Reshaping a minibinder for a PadR-domain protein

The site on this target, a transcription regulator PadR N-terminal domain-containing protein, poses a problem of mixed chemistry. A long nonpolar surface, rich in leucine and valine, lies beside charged side chains, tyrosines and exposed loop backbone. A binder has to cover the greasy surface closely while offering partners to any polar groups it cuts off from water. Nothing here is measured: all structures and effects on binding are predicted by a model.

The target sequence is: MAKRRPTGFGMKYVLLLLLSFGRLHGYSIITILRELGIPGITPSPGSVYPTLKKLEEEGLVSVEKVGRRVYYKLTEKGKGYVKAEIELMMGVLDLLRELHERALRKLSASREVDEGLEEVETIVNELISRLDSILKKIKDTKNKYFEK

The starting binder, 66 residues long, is: MIEEMNEFVRMIKSGKASDEELEERLREIEKAVEESPDDPRYDFYKLILFLLEMAVSLVIILRKSR

In silico complex, binder last:
Amino acid sequence: MAKRRPTGFGMKYVLLLLLSFGRLHGYSIITILRELGIPGITPSPGSVYPTLKKLEEEGLVSVEKVGRRVYYKLTEKGKGYVKAEIELMMGVLDLLRELHERALRKLSASREVDEGLEEVETIVNELISRLDSILKKIKDTKNKYFEK
Amino acid sequence: MIEEMNEFVRMIKSGKASDEELEERLREIEKAVEESPDDPRYDFYKLILFLLEMAVSLVIILRKSR
């Protein structure tokens, strides 16, 4: 059984996903990431800003400085970039949910659950739950941070 | 690479590919990702690969459970 697990979502993916909901200044980005509580991501100025700078250098994020405030938004390249990632992720998550439901129906009807299948189930359920929670939390906070 | 991964998702969903075909295609995709560590999407691809491995494992288990 493969034991390889991702350490969590990559900071770049999460930042691009967050910015797909609208532009933000840097402190708001850090605050939102802390509220999201994403495993494997420790939001701080020392982790978030270097990543945002790298995304700018790659042409995915644009930056506007007004006095001491720095605002971040997706470029058109960044929008296309993250759209393709979101669509693939949604397709993979749909596939995993369908397979997981089929496994539950089949195994609960006929046989003891294999330890290997239980581990896969746990990982799949946790990842799906984490991603769903992230998307829901961003949507729920949209009016708090993006429009105010 | 996004298109290749989307095609693989469809290949898995179709139910027409054998276990060996799924495993072979997965290895091809994994090799392509590992050969591009400087790709801006590298971390994203690694996550998708992990999820695709789980999907293939589930298909194989479902086929072997009877």

The binder lays its third helix along the nonpolar surface, with support from its first helix, while the loop before the third helix meets the polar region. Each candidate carries substitutions in the binder and is compared with the baseline, the best design so far.

The first candidate combines E30→D in the second helix with L51→D in the third, and the pair is predicted to reduce affinity. Position 30 makes no steady target contact in either form. Binder L51 sits against target M89, V92 and L96, and aspartate loses M89 while placing a charge beside the others. The cost of burying that charge is the likely problem, though the pairing leaves this unproven. The baseline stays.

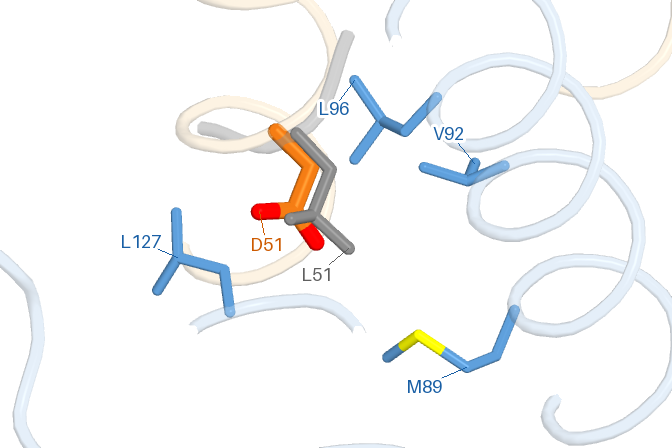
Binder L51→D is shown with target M89, V92, L96 and L127, with the old side chain gray, the new one orange and target residues blue. Only one of the repeated predictions is pictured each time, with dashes for its possible hydrogen bonds; the text follows the consensus of the predictions, so the two can differ.

Given I2→Y in the first helix and F44→W in the third, the binder is expected to underperform the baseline by a wide margin. Tyrosine keeps target A84 but loses L88. Tryptophan stays against target Y13 and E85 and trades L88 for M89. The larger rings may fit poorly around target L88, and neither is kept.

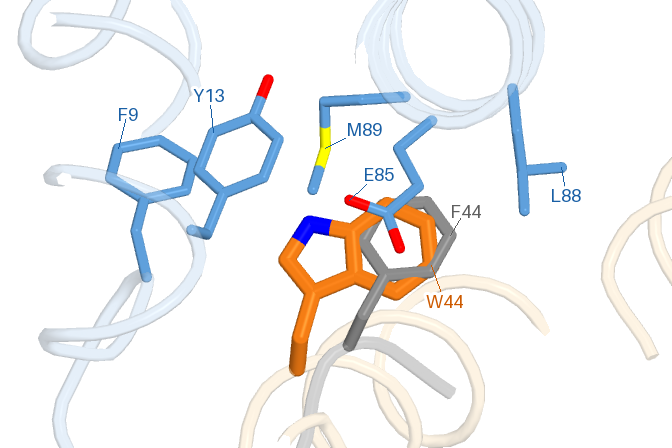
Binder F44→W is shown among target F9, Y13, E85, L88 and M89.

The sequence containing A55→F and L58→R, both in the third helix, is predicted to bind far more loosely. In the baseline, binder A55 nestles against target L95 and L96, and binder L58 meets target L99 and V120. The candidate cannot be placed reliably on the target. A ring may crowd the alanine's space, or a charge may be unwelcome on this nonpolar stretch.

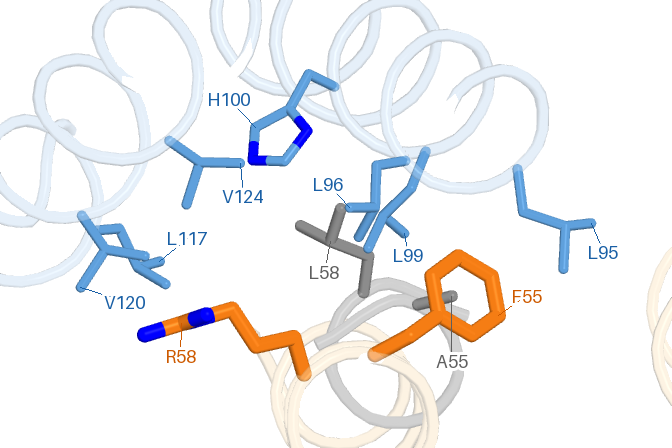
Binder A55→F and L58→R appear with target residues including L95, L96, L99 and V120.

With I12→F in the first helix and F50→Q in the third, the modelled complex weakens greatly. Phenylalanine at 12 keeps target L95 and adds L99. Binder F50, however, had covered target R5, P6 and I123, and glutamine only grazes P6. Binder M54 also loses target V120. The missing aromatic surface plausibly outweighs the added contact, although either substitution could be harmful.

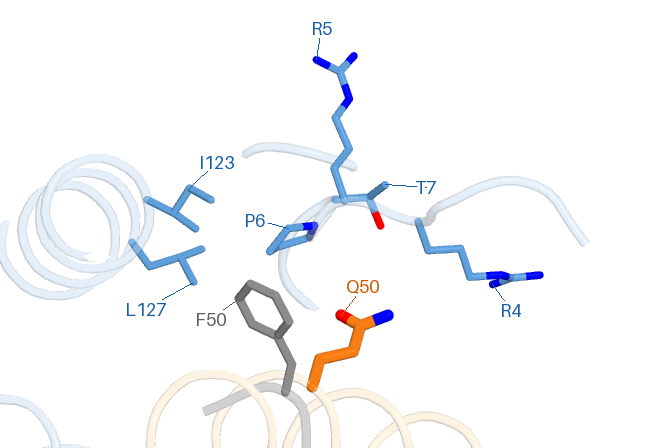
Binder F50→Q is shown with target residues including R5, P6 and I123.

If the binder is given N6→H in the first helix and R41→K in the loop, it is predicted to bind about as well as before. Binder R41 had formed a salt bridge with target E85 and a hydrogen bond to the backbone of target Y81, whereas lysine holds no steady contact. Meanwhile position 6, which only brushed target L88, now rests on target E87 and L88 and hydrogen-bonds to the backbone of target A84. Gain and loss may cancel, and the baseline is unchanged.

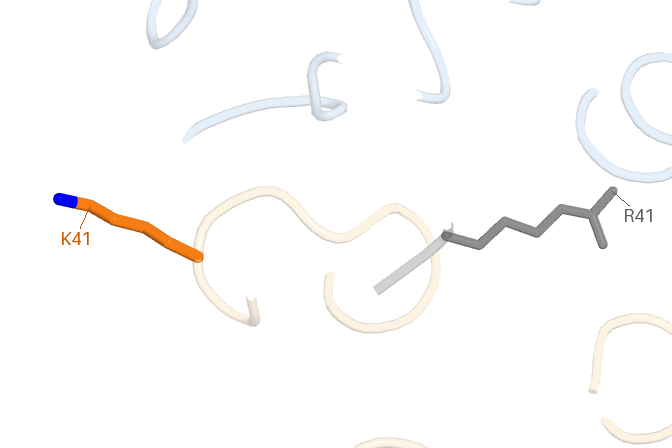
Binder R41→K is shown with the old binder laid onto the new pose and no target residue close enough to draw.

With R41→M in the loop and L52→I in the third helix, the predicted ranking falls far below the baseline. No dependable bound structure emerges. Methionine cannot reproduce arginine's polar bonds to target Y81 and E85, and here there may be nothing to compensate. Binder L52 had only skimmed target V92, but a branched isoleucine could disturb the binder's own packing.

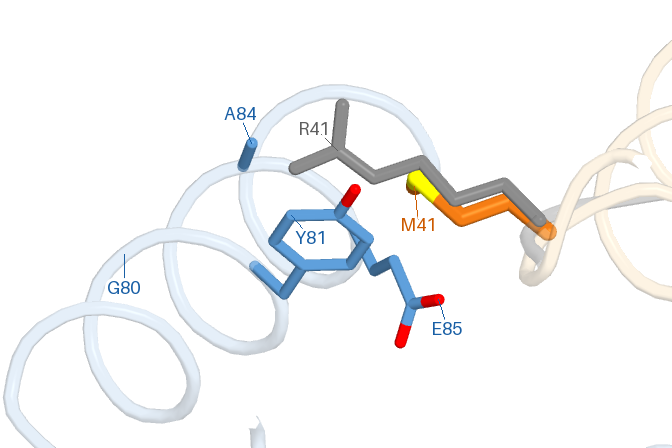
Binder R41→M appears beside target G80, Y81, A84 and E85.

On its own, L51→P is computed to reduce affinity sharply. Proline retains target V92 but loses M89 and L96, and neighbouring binder F50 comes away from target R5 and I123. Proline is short and lacks the backbone hydrogen that a helix uses for bonding, so it probably both removes nonpolar surface and distorts the helix.

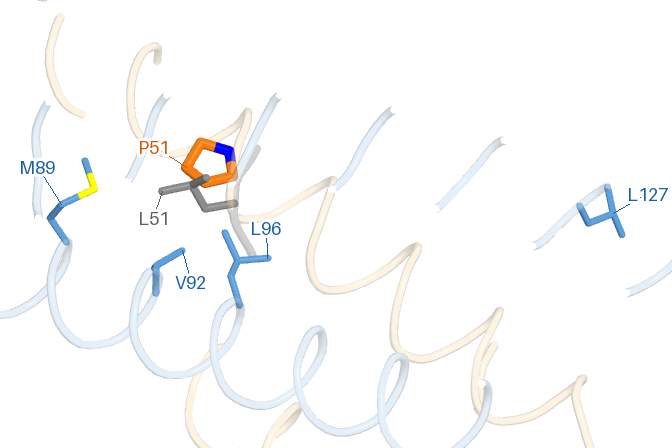
Binder L51→P is shown against target M89, V92, L96 and L127.

Assessed with F44→R alone, the binder is predicted to outperform the baseline. Phenylalanine lay against target Y13, E85 and L88. Arginine gives up L88 but keeps the others, forming a salt bridge with E85 and a hydrogen bond to the backbone of target G8. Nearby, the backbone of binder D38 bonds to target K12 and binder D39 bonds to target Y81, though binder R41 loses its own salt bridge. Arginine seems to suit this border between regions because its stem can pack while its tip satisfies polar groups, pairing with a charge as neither phenylalanine nor tryptophan can. This candidate becomes the baseline.

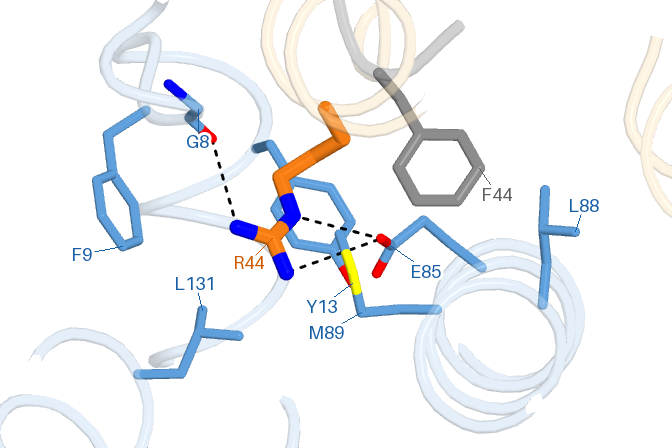
Binder F44→R is shown with target residues including G8, Y13, E85 and L88.

The sequence that adds A55→V is expected to bind much more loosely. Alanine fits against target L95 and L96, whereas the valine variant has no trustworthy placement. Together with the earlier phenylalanine candidate, this suggests that the helix comes too close to the target here to allow much more than a methyl group.

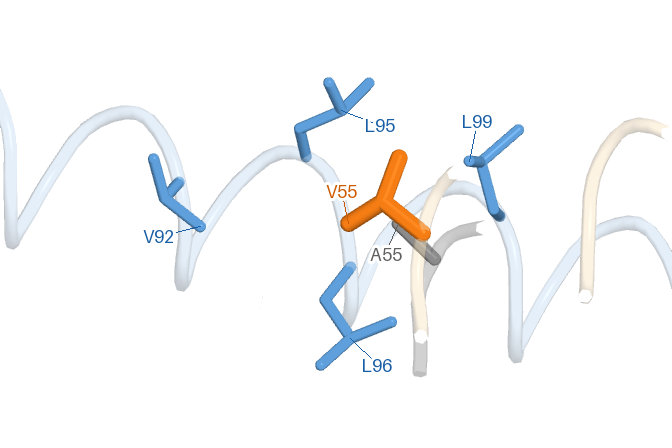
Binder A55→V appears among target V92, L95, L96 and L99.

With N6→L in the first helix and S65→W near the binder's end, the predicted complex weakens severely. In the baseline, binder N6 lightly touches target L88 and binder S65 lies against target K106. The candidate's position on the target is uncertain, and these modest contacts do not explain so large an effect.

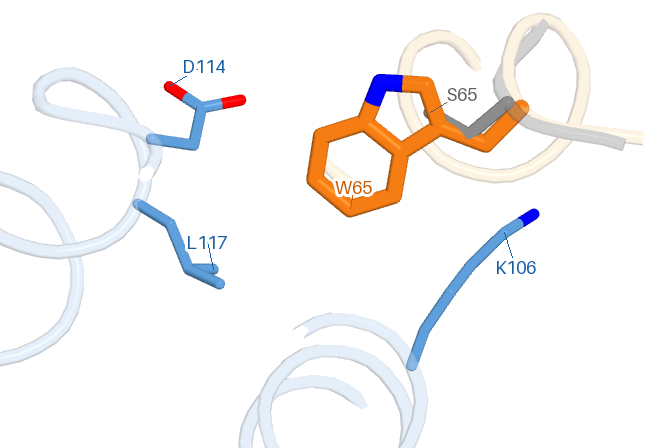
Binder S65→W is shown near target K106, D114 and L117, with the variant laid onto the earlier design's pose.

If the third helix receives I48→V and L51→S, the binder is expected to bind far worse. Binder I48 had covered target L88 and M89, while binder L51 reaches target V92, L96 and L127 in this baseline. The model settles on no clear complex. Both substitutions remove nonpolar bulk from the middle of the interface, which probably leaves it underfilled.

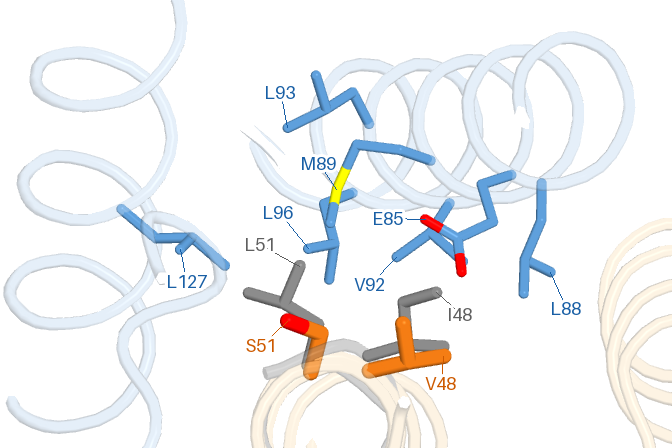
Binder I48→V and L51→S appear with target residues including L88, M89, V92, L96 and L127.

With R41→S in the loop and D43→V early in the third helix, the binder is predicted to rank far below the baseline. Serine hydrogen-bonds to target K12 and Y81 but lacks arginine's packing against target Y13, Y81 and E85. Binder D43 had lain along target G8, F9 and G10, bonding to the G10 backbone, and valine merely touches G10. The hydrogen bonds from binder D38 and D39 also vanish. Serine's new bonds apparently cannot replace this polar network.

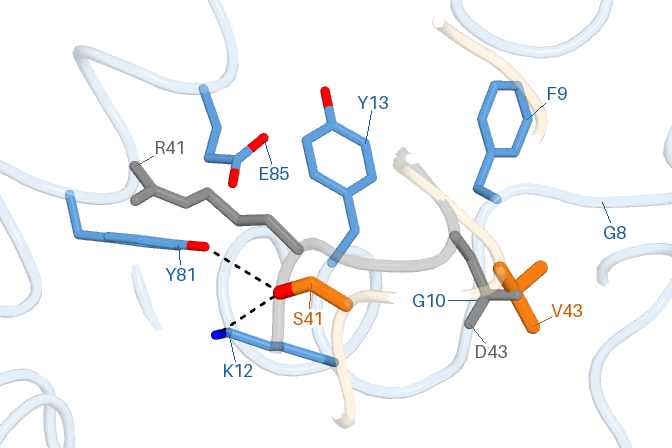
Binder R41→S and D43→V are shown with target residues including G10, K12, Y13, Y81 and E85.

The combination of D38→W in the loop and E53→D in the third helix is modelled as strongly affinity-reducing. It yields no reliable arrangement of the two proteins. Binder D38 had bonded to target K12 through its backbone, and binder E53 had no lasting contact, so the contacts offer little explanation. A change in loop shape or helix stability is possible.

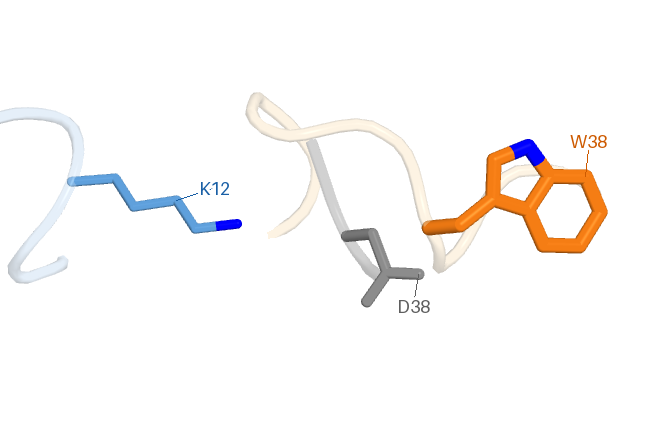
Binder D38→W is shown beside target K12.

Assessed with I12→A, the binder is predicted to fall far short of the baseline. Isoleucine rests on target L95, and with alanine the bound geometry becomes uncertain. The larger side chain may both cover that leucine and brace the first helix against the rest of the binder.

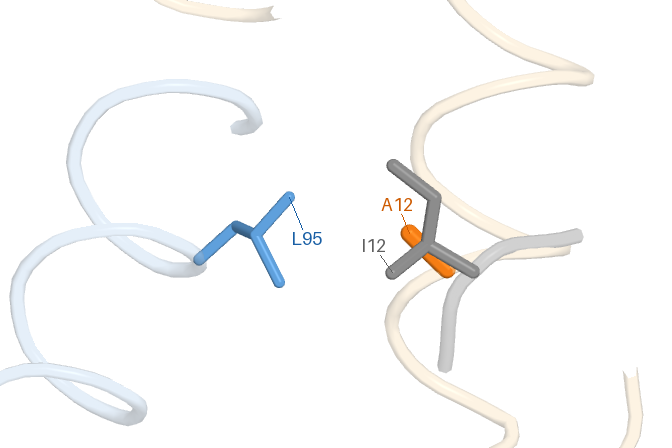
Binder I12→A appears next to target L95.

The sequence containing D43→Y is computed to bind far more loosely. Aspartate fits along target G8, F9 and G10 and hydrogen-bonds to the backbone there, while the tyrosine variant finds no convincing placement. As the valine candidate also hinted, this target loop seems to prefer a compact hydrogen-bond acceptor.

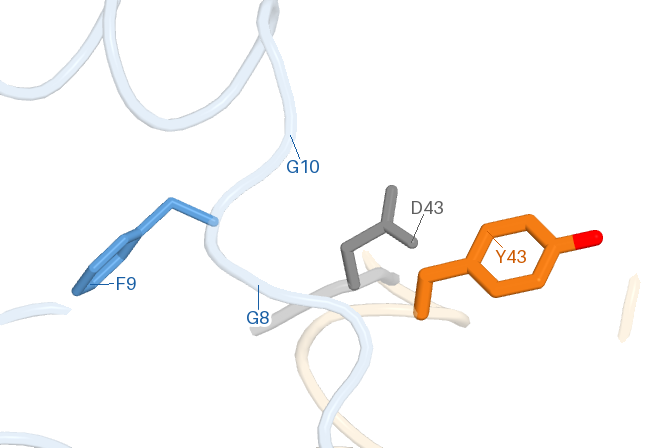
Binder D43→Y is shown with target G8, F9 and G10.

With D38→E and L51→Q, the complex is expected to weaken greatly. Its structure is too uncertain to show new contacts. Glutamate preserves the charge at 38, where the backbone had bonded to target K12, but glutamine brings a polar amide to the position facing target V92, L96 and L127. The latter is the likelier cause, since every candidate replacing binder L51 has fared worse.

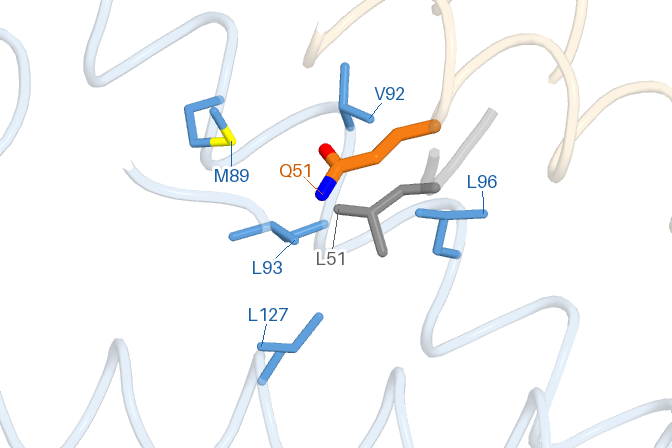
Binder L51→Q appears among target M89, V92, L93, L96 and L127.

If the third helix is given E53→K and I61→L, the binder is predicted to bind better. Binder I61 has no steady contact in the baseline, whereas leucine reaches target L107, perhaps because it branches farther from the backbone. Position 53 stays out of steady contact, though reversing its charge could alter the helix's electrostatics, and binder K46 now meets target P6. Neither substitution can take sole credit, and both are carried forward.

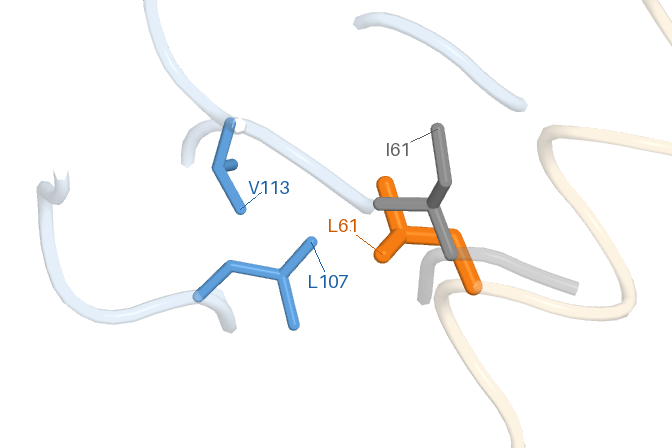
Binder I61→L is shown with target L107 and V113.

The best design overall carries F44→R, E53→K and I61→L. It is predicted to bind better than the start, and its interface is modelled with confidence.

Its sequence is: MIEEMNEFVRMIKSGKASDEELEERLREIEKAVEESPDDPRYDRYKLILFLLKMAVSLVILLRKSR

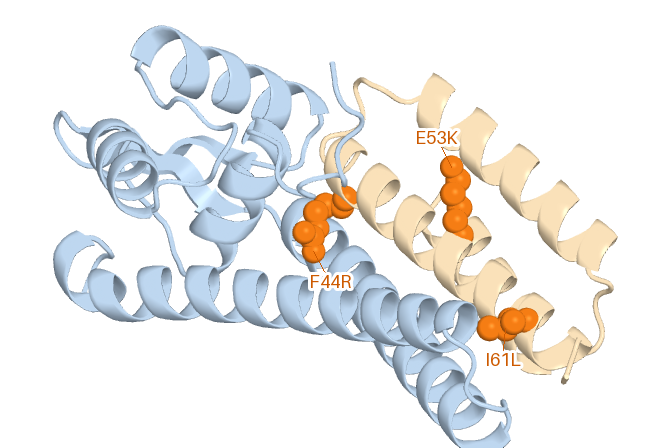
The whole final complex is shown with the target pale blue, the binder pale orange and the side chains that differ from the start as orange spheres.

The predictions favor a binder that matches each region of this target with its own chemistry. Along the nonpolar surface, they favor leucine at binder position 51, flanked by hydrophobic side chains at 48, 50 and 58, although those neighbours were changed only in pairs. Position 55 does best as a small alanine, and position 12 as an isoleucine against target L95. Leucine at 61, accompanied by lysine at 53, extends the covered surface to target L107.

At the polar end, the predictions favor arginine at binder position 44 to link target E85 with the G8 backbone, aspartate at 43 to meet the backbone of target G10 and, less certainly, arginine at 41 against target Y81. They argue against charge, polarity or proline in the nonpolar centre, extra bulk at 55, trimming at 12, and a large ring in place of the aspartate at 43.